# Mutations at the interface of a minibinder and a small zinc finger protein

The target is the small CPxCG-related zinc finger protein from Natrialbaceae.

Target sequence: MTARLEATTERLDALEGRQRQLERTVAAVAREAGLSVGSPCTRCDRSHTLVKSGLVYCPECGYRRTL

Starting binder sequence: DEEEEYSEEEFKEMKKIIKSDIRYLIKLIEKAAKKLEEEEDDEEYMRAIKSISRIARAAKILLRIVEKISRKKLKELRKDIREFIEFIEEILAD

Modelled complex:
Amino acid sequence: MTARLEATTERLDALEGRQRQLERTVAAVAREAGLSVGSPCTRCDRSHTLVKSGLVYCPECGYRRTL
Amino acid sequence: DEEEEYSEEEFKEMKKIIKSDIRYLIKLIEKAAKKLEEEEDDEEYMRAIKSISRIARAAKILLRIVEKISRKKLKELRKDIREFIEFIEEILAD
């Protein structure tokens, strides 16, 4: 079942395309909420950080820092 | 592609449904990631793992912020999430 992800270039392209679309949607919703999506968390690398009013935090591992 | 107006009650219900869909998508993505980690790596596996990881991160962020979504974006998001779920389900079913 996962072989279809690895074996088919078209499925990989579709997956990456849908990934980018989801990321664009997240950025748009975040902007409306007064947030921005930051860089990947340097501590856990499982999530991007969120930035609000000089605070950067990772919603996955809880890492936080002030800008 | 036409915009529809929602009553406040419909809007609140749609947000509950989309949160449930996003949670389900996260579960599917984590399942796909676990299966990929069990296989030997090559370049195609590395692309898939990276994409799956980014999708998981994006979906988790979305779940935390979706309560603030606009009416206009809600309809588009629900469609995107449902299509994504179907795509991943097909991959996992094979």

All structures and changes in binding are computational predictions, not measurements.

## Binder helix 3 and the interface margins

The first mutant is E90D+I91L, in binder helix 3, where E90 has no stable target contact and I91 grazes target M1, T2 and L5. Predicted affinity is about the same, and the starting design remains the running best. L91 rests against target R11, apparently to little effect, while D90 finds no partner.

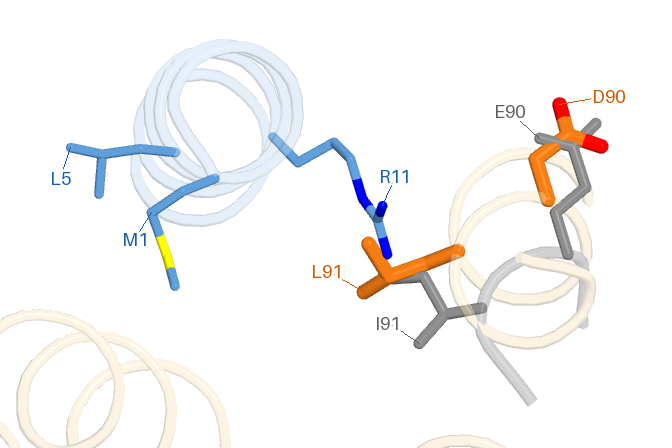
I91L and E90D are shown with target M1, L5 and R11, with old side chains in gray, new ones in orange and target residues in blue. Dashes in these pictures mark polar contacts in a single prediction; the discussion ignores those that don't recur across predictions.

E83R+I91A reverses the charge of a residue salt-bridged to target R18 and shortens the lightly engaged I91. The pair is predicted to be harmless but brings no gain and is not kept. R83 only brushes target R18, and A91 grazes target M1 and L5, suggesting that neither the bridge nor bulk at position 91 is essential.

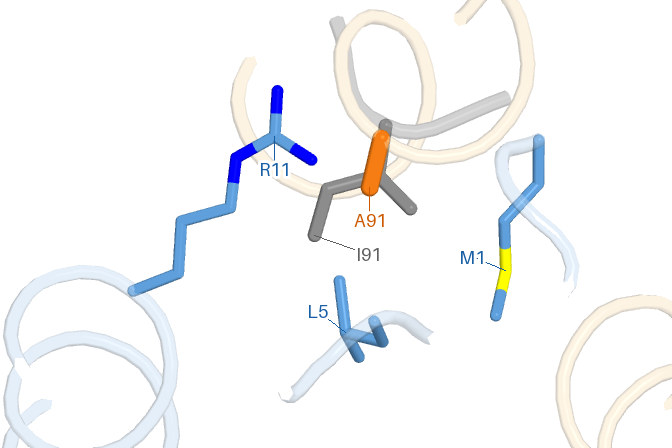
I91A is shown with target M1, L5 and R11.

L36M+K73E changes a helix 1 residue with no stable target contact and a helix 3 lysine that lies against target A28 and forms a salt bridge with target E32. Computed binding hardly moves, and neither mutation is retained. E73 touches target V29 and puts a like charge near target E32, which loses a hydrogen bond from binder S70. New contacts elsewhere, including a hydrogen bond from binder E44 to target T9, may compensate.

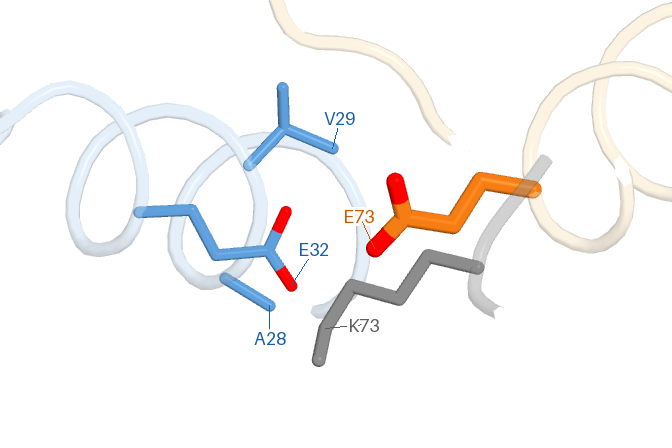
K73E is shown with target A28, V29 and E32.

Y45A+L92I alters residues in helices 2 and 3, neither in steady contact with the target. Predicted affinity is essentially unchanged, so the starting design stands. The replacements also lack partners, which probably explains why even the loss of an aromatic ring is tolerated.

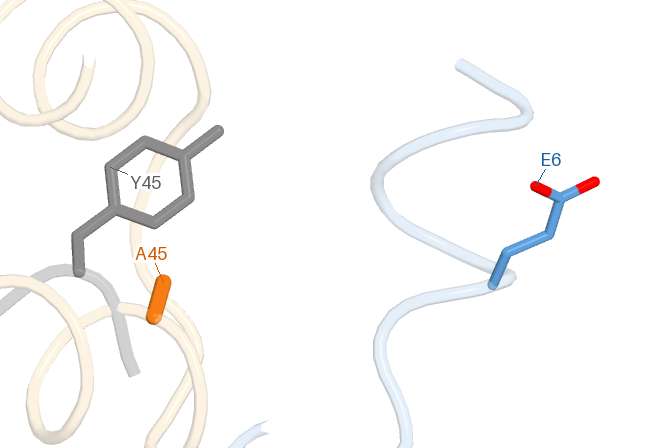
Y45A is shown with target E6.

## The middle of binder helix 2

I55P+A93R replaces a helix 2 isoleucine packed against target L15 and Q19, along with a helix 3 alanine that has no stable contact. Predicted affinity falls sharply, and the mutant is discarded. It cannot be placed reliably on the target, so its contacts are unknown. Proline lacks the backbone hydrogen that a helix needs and plausibly distorts helix 2, although the two mutations are not tested separately.

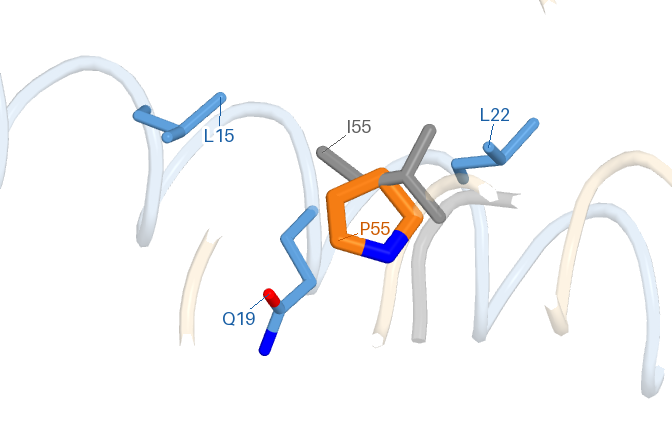
The site of I55P is shown with target L15, Q19 and L22.

In A58H+R64H, the original alanine touches target L22, while the arginine lies against target P59 and hydrogen-bonds to its backbone. Computed binding goes up, and this mutant becomes the running best. H58 reaches target L22, E23, V26 and H48, and H64 stays against target P59 without the hydrogen bond. The gain could reflect a ring spanning the target's helix and strand at position 58 or a more compact fit at 64.

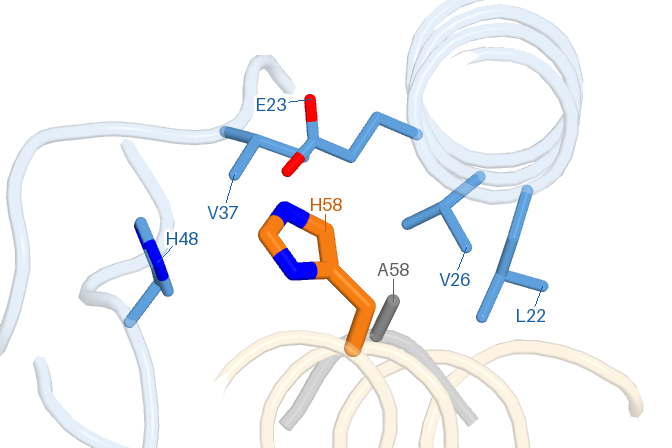
A58H is shown with target L22, E23, V26, V37 and H48.

K60R changes a lysine that only skims the target loop residues R46 and E60. The mutation is predicted to be helpful and is carried forward. Binder R60 packs against both and donates a hydrogen bond to the backbone of target R46. The reach and hydrogen bonding of its broad guanidinium group appear to outweigh the nearby like charge.

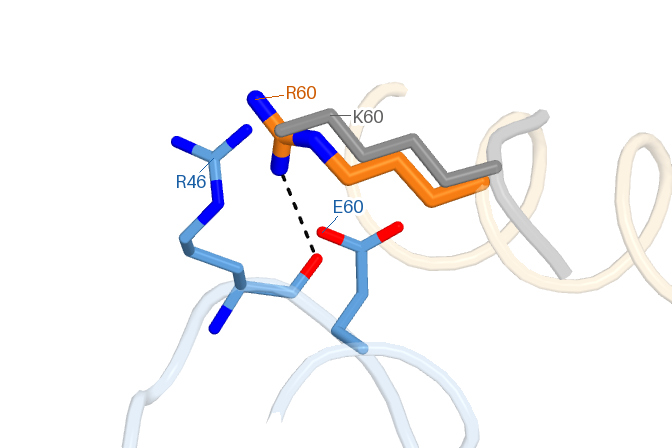
K60R is shown with target R46 and E60.

A48M+S51V+I55L alters successive turns of helix 2. A48 touches target L5, S51 touches target L15 and hydrogen-bonds to target Q19, and I55 meets target L15, Q19 and L22. Predicted affinity is lower, and the set is dropped. M48 contacts target L12, V51 contacts target L15, E16 and Q19 without the hydrogen bond, and L55 keeps the same partners. Lost polarity at 51 or a poorer fit of the new side chains could be responsible.

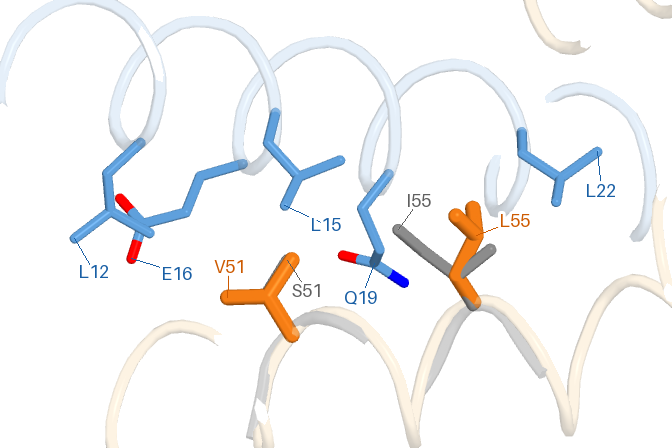
I55L and S51V are shown with target L12, L15, E16, Q19 and L22.

## Binder helix 2 and the start of helix 3

I61V+K73S shortens two side chains: I61, which sits against target V26 and H48, and K73, which touches target A28 and pairs with target E32. Predicted affinity rises, and both mutations join the running best. V61 adds target L50 to its partners, while S73 replaces the salt bridge with a hydrogen bond to target E32. Binder R57, L62 and I65 gain contacts with target D45, V29 and L50, respectively, so the smaller residues may together let helix 2 settle more snugly.

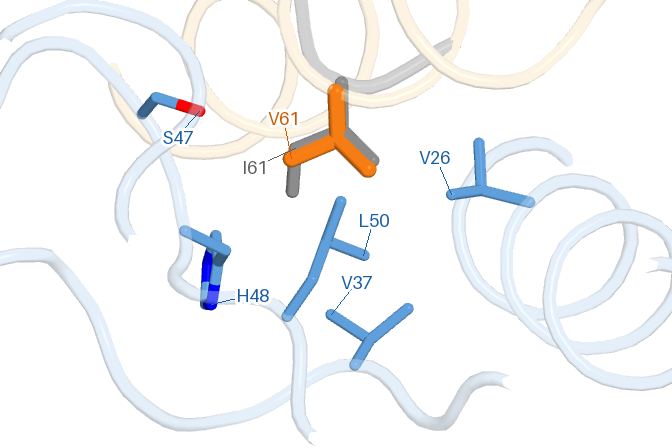
I61V is shown with target V26, V37, S47, H48 and L50.

Next comes E39T+R54I+V61I. Binder loop residue E39 grazes target R4, R54 lies along target Q19 and forms a salt bridge with target E23, and V61 meets target V26, H48 and L50. Computed binding goes down, leaving the running best in place. T39 has no stable contact, I54 touches target Q19 and E23 without a bridge, and I61 keeps the valine's partners, while binder R57 loses its packing against target D45. A nonpolar residue among polar neighbors at 54, or the return of isoleucine at 61, may account for the decline.

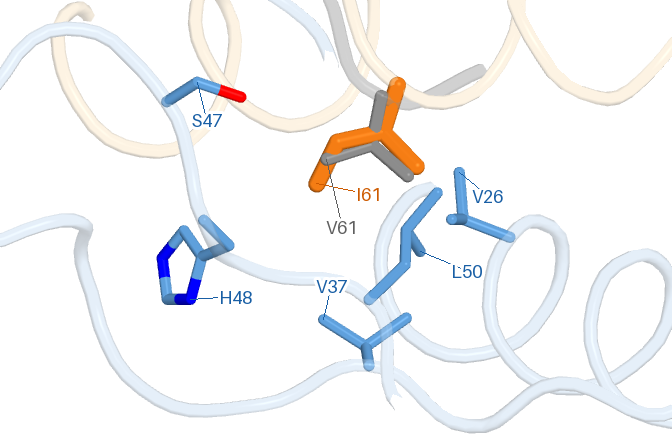
V61I is shown with target V26, V37, S47, H48 and L50.

A48L+I65L changes an alanine now only lightly touching target L12 and L15, and an isoleucine set against target V29, A30 and L50. Predicted affinity stays about level, and the pair is not adopted. L48 packs against target L12, but L65 loses target L50 and binder L62 loses target V29. The gain and losses may offset one another.

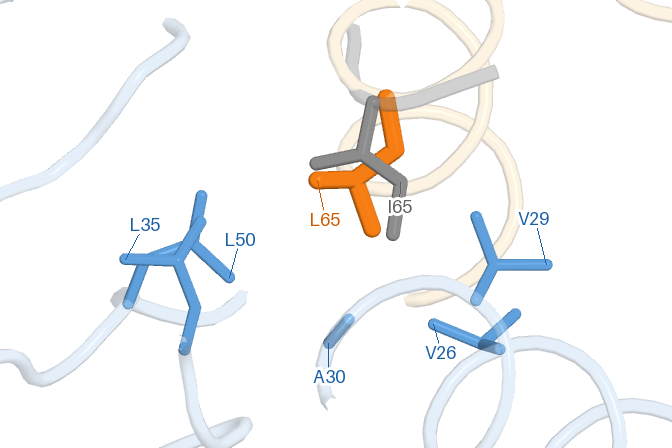
I65L is shown with target V26, V29, A30, L35 and L50.

In R57K+S73N, the arginine spans target P40 and D45 through H48, with a salt bridge to D45, and the serine hydrogen-bonds to target E32. The exchange is predicted to be harmless, though it is not carried forward. K57 gives up only target P40, and N73 preserves the hydrogen bond, so similar chemistry seems sufficient at both sites.

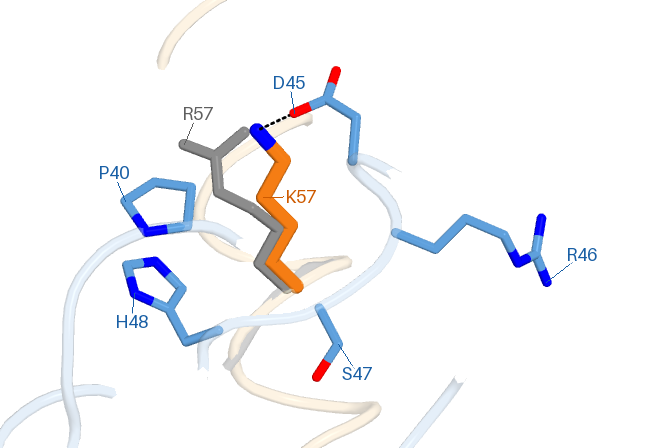
R57K is shown with target P40, D45, R46, S47 and H48.

## Around target Q19 and E23

R54K replaces the arginine that contacts target Q19 and pairs with target E23. Computed binding is little changed, and arginine stays. K54 still touches target Q19 but forms no salt bridge, which suggests that the bridge is dispensable, at least while the side chain remains positive.

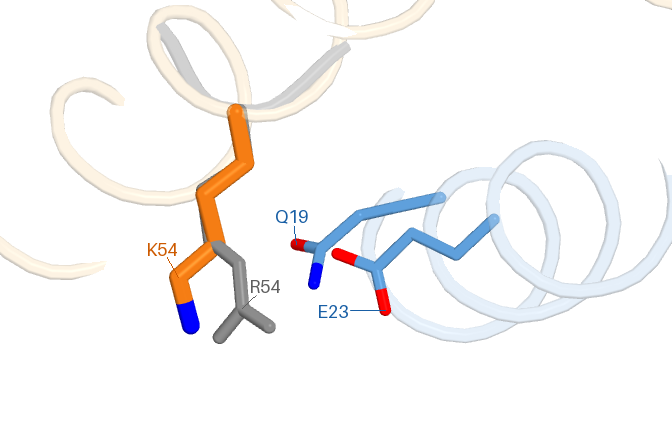
R54K is shown with target Q19 and E23.

S51T adds a methyl group to the serine that touches target L15 and hydrogen-bonds to target Q19. Predicted affinity is about equal, so serine is retained. T51 packs against target L15, E16 and Q19, while the hydrogen bond disappears and binder I55 loses target L22. The bond appears not to be essential, perhaps because added packing makes up for it.

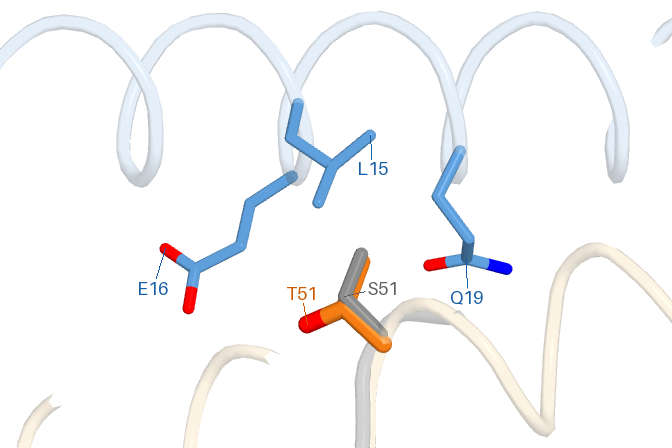
S51T is shown with target L15, E16 and Q19.

R54K+H58A again changes the partner of target Q19 and E23, and also removes the ring that touches target L22, E23, V26 and H48. Computed binding holds roughly steady, and the running best is unchanged. K54 contacts only target Q19, and A58 only target L22. Since R54K alone is neutral, H58 seems to add little here despite its broad contacts. This points toward R64H as the source of the earlier gain, although that mutation is never tested alone.

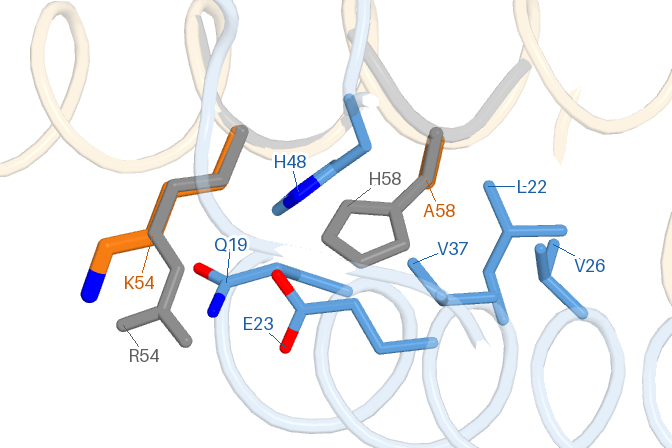
H58A and R54K are shown with target Q19, L22, E23, V26, V37 and H48.

## Nonpolar faces of binder helices 2 and 3

V61L+F84L+F87I lengthens the valine facing target V26, H48 and L50 and replaces two helix 3 rings: F84, against target R18 and L22, and F87, against target A14, L15 and R18. Predicted affinity is higher, making this the running best. L61 shifts to target V37, L50 and P59, while L84 and I87 keep the rings' partners. Binder L77 gains target T25, although binder I55 and H58 lose target L22 and binder L62 loses target V29. Leucine's reach toward the target strands, a slimmer helix 3 face, or both may explain the improvement.

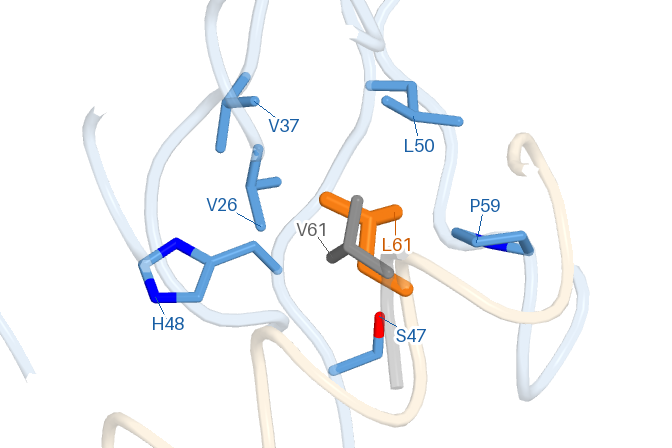
V61L is shown with target V26, V37, S47, H48, L50 and P59.

## The interface as a whole

The best design overall carries A58H+K60R+I61L+R64H+K73S+F84L+F87I. Its predicted affinity is far higher than that of the starting design, and its interface is modelled with confidence.

Final binder sequence: DEEEEYSEEEFKEMKKIIKSDIRYLIKLIEKAAKKLEEEEDDEEYMRAIKSISRIARHARLLLHIVEKISRKSLKELRKDIRELIEIIEEILAD

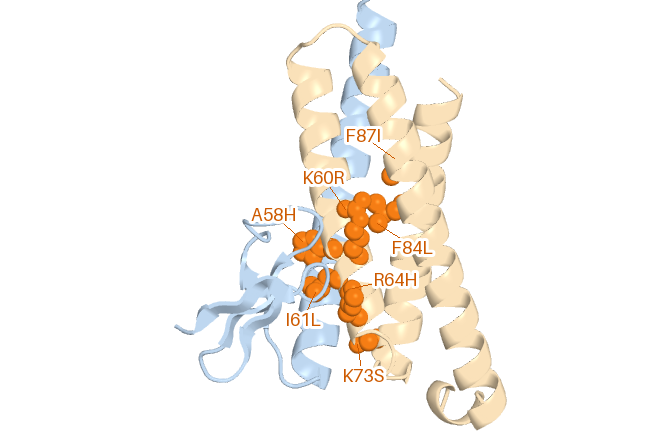
The final complex is shown with the target in pale blue, the binder in pale orange and side chains that differ from the start as orange spheres.

The predictions favor a binder that lays nonpolar side chains along the target helix: I52 and I87 at target L15, L84 at target L22, and L62, I65 and I69 across target V26, V29 and A30. Binder position 61 extends this surface to the target strands, where valine and then leucine appear in improved mutants, always alongside other mutations.

At the target loops, the best-supported preference is arginine at binder position 60, which bonds to the backbone of target R46. The favored design also has a positive residue at 57 for target D45, histidine at 64 beside target P59 and E60, and a small hydrogen-bonding residue at 73 for target E32. Binder H58 and the salt bridges from positions 54 and 83 seem dispensable, and the changes tried at 36, 45 and 90 to 92 offer no predicted gain.

The predictions argue most strongly against proline within helix 2. More tentatively, they discourage nonpolar residues at binder positions 51 and 54, near target Q19 and E23, and replacement of binder I55. Each of these cautions rests on mutants that carry several mutations.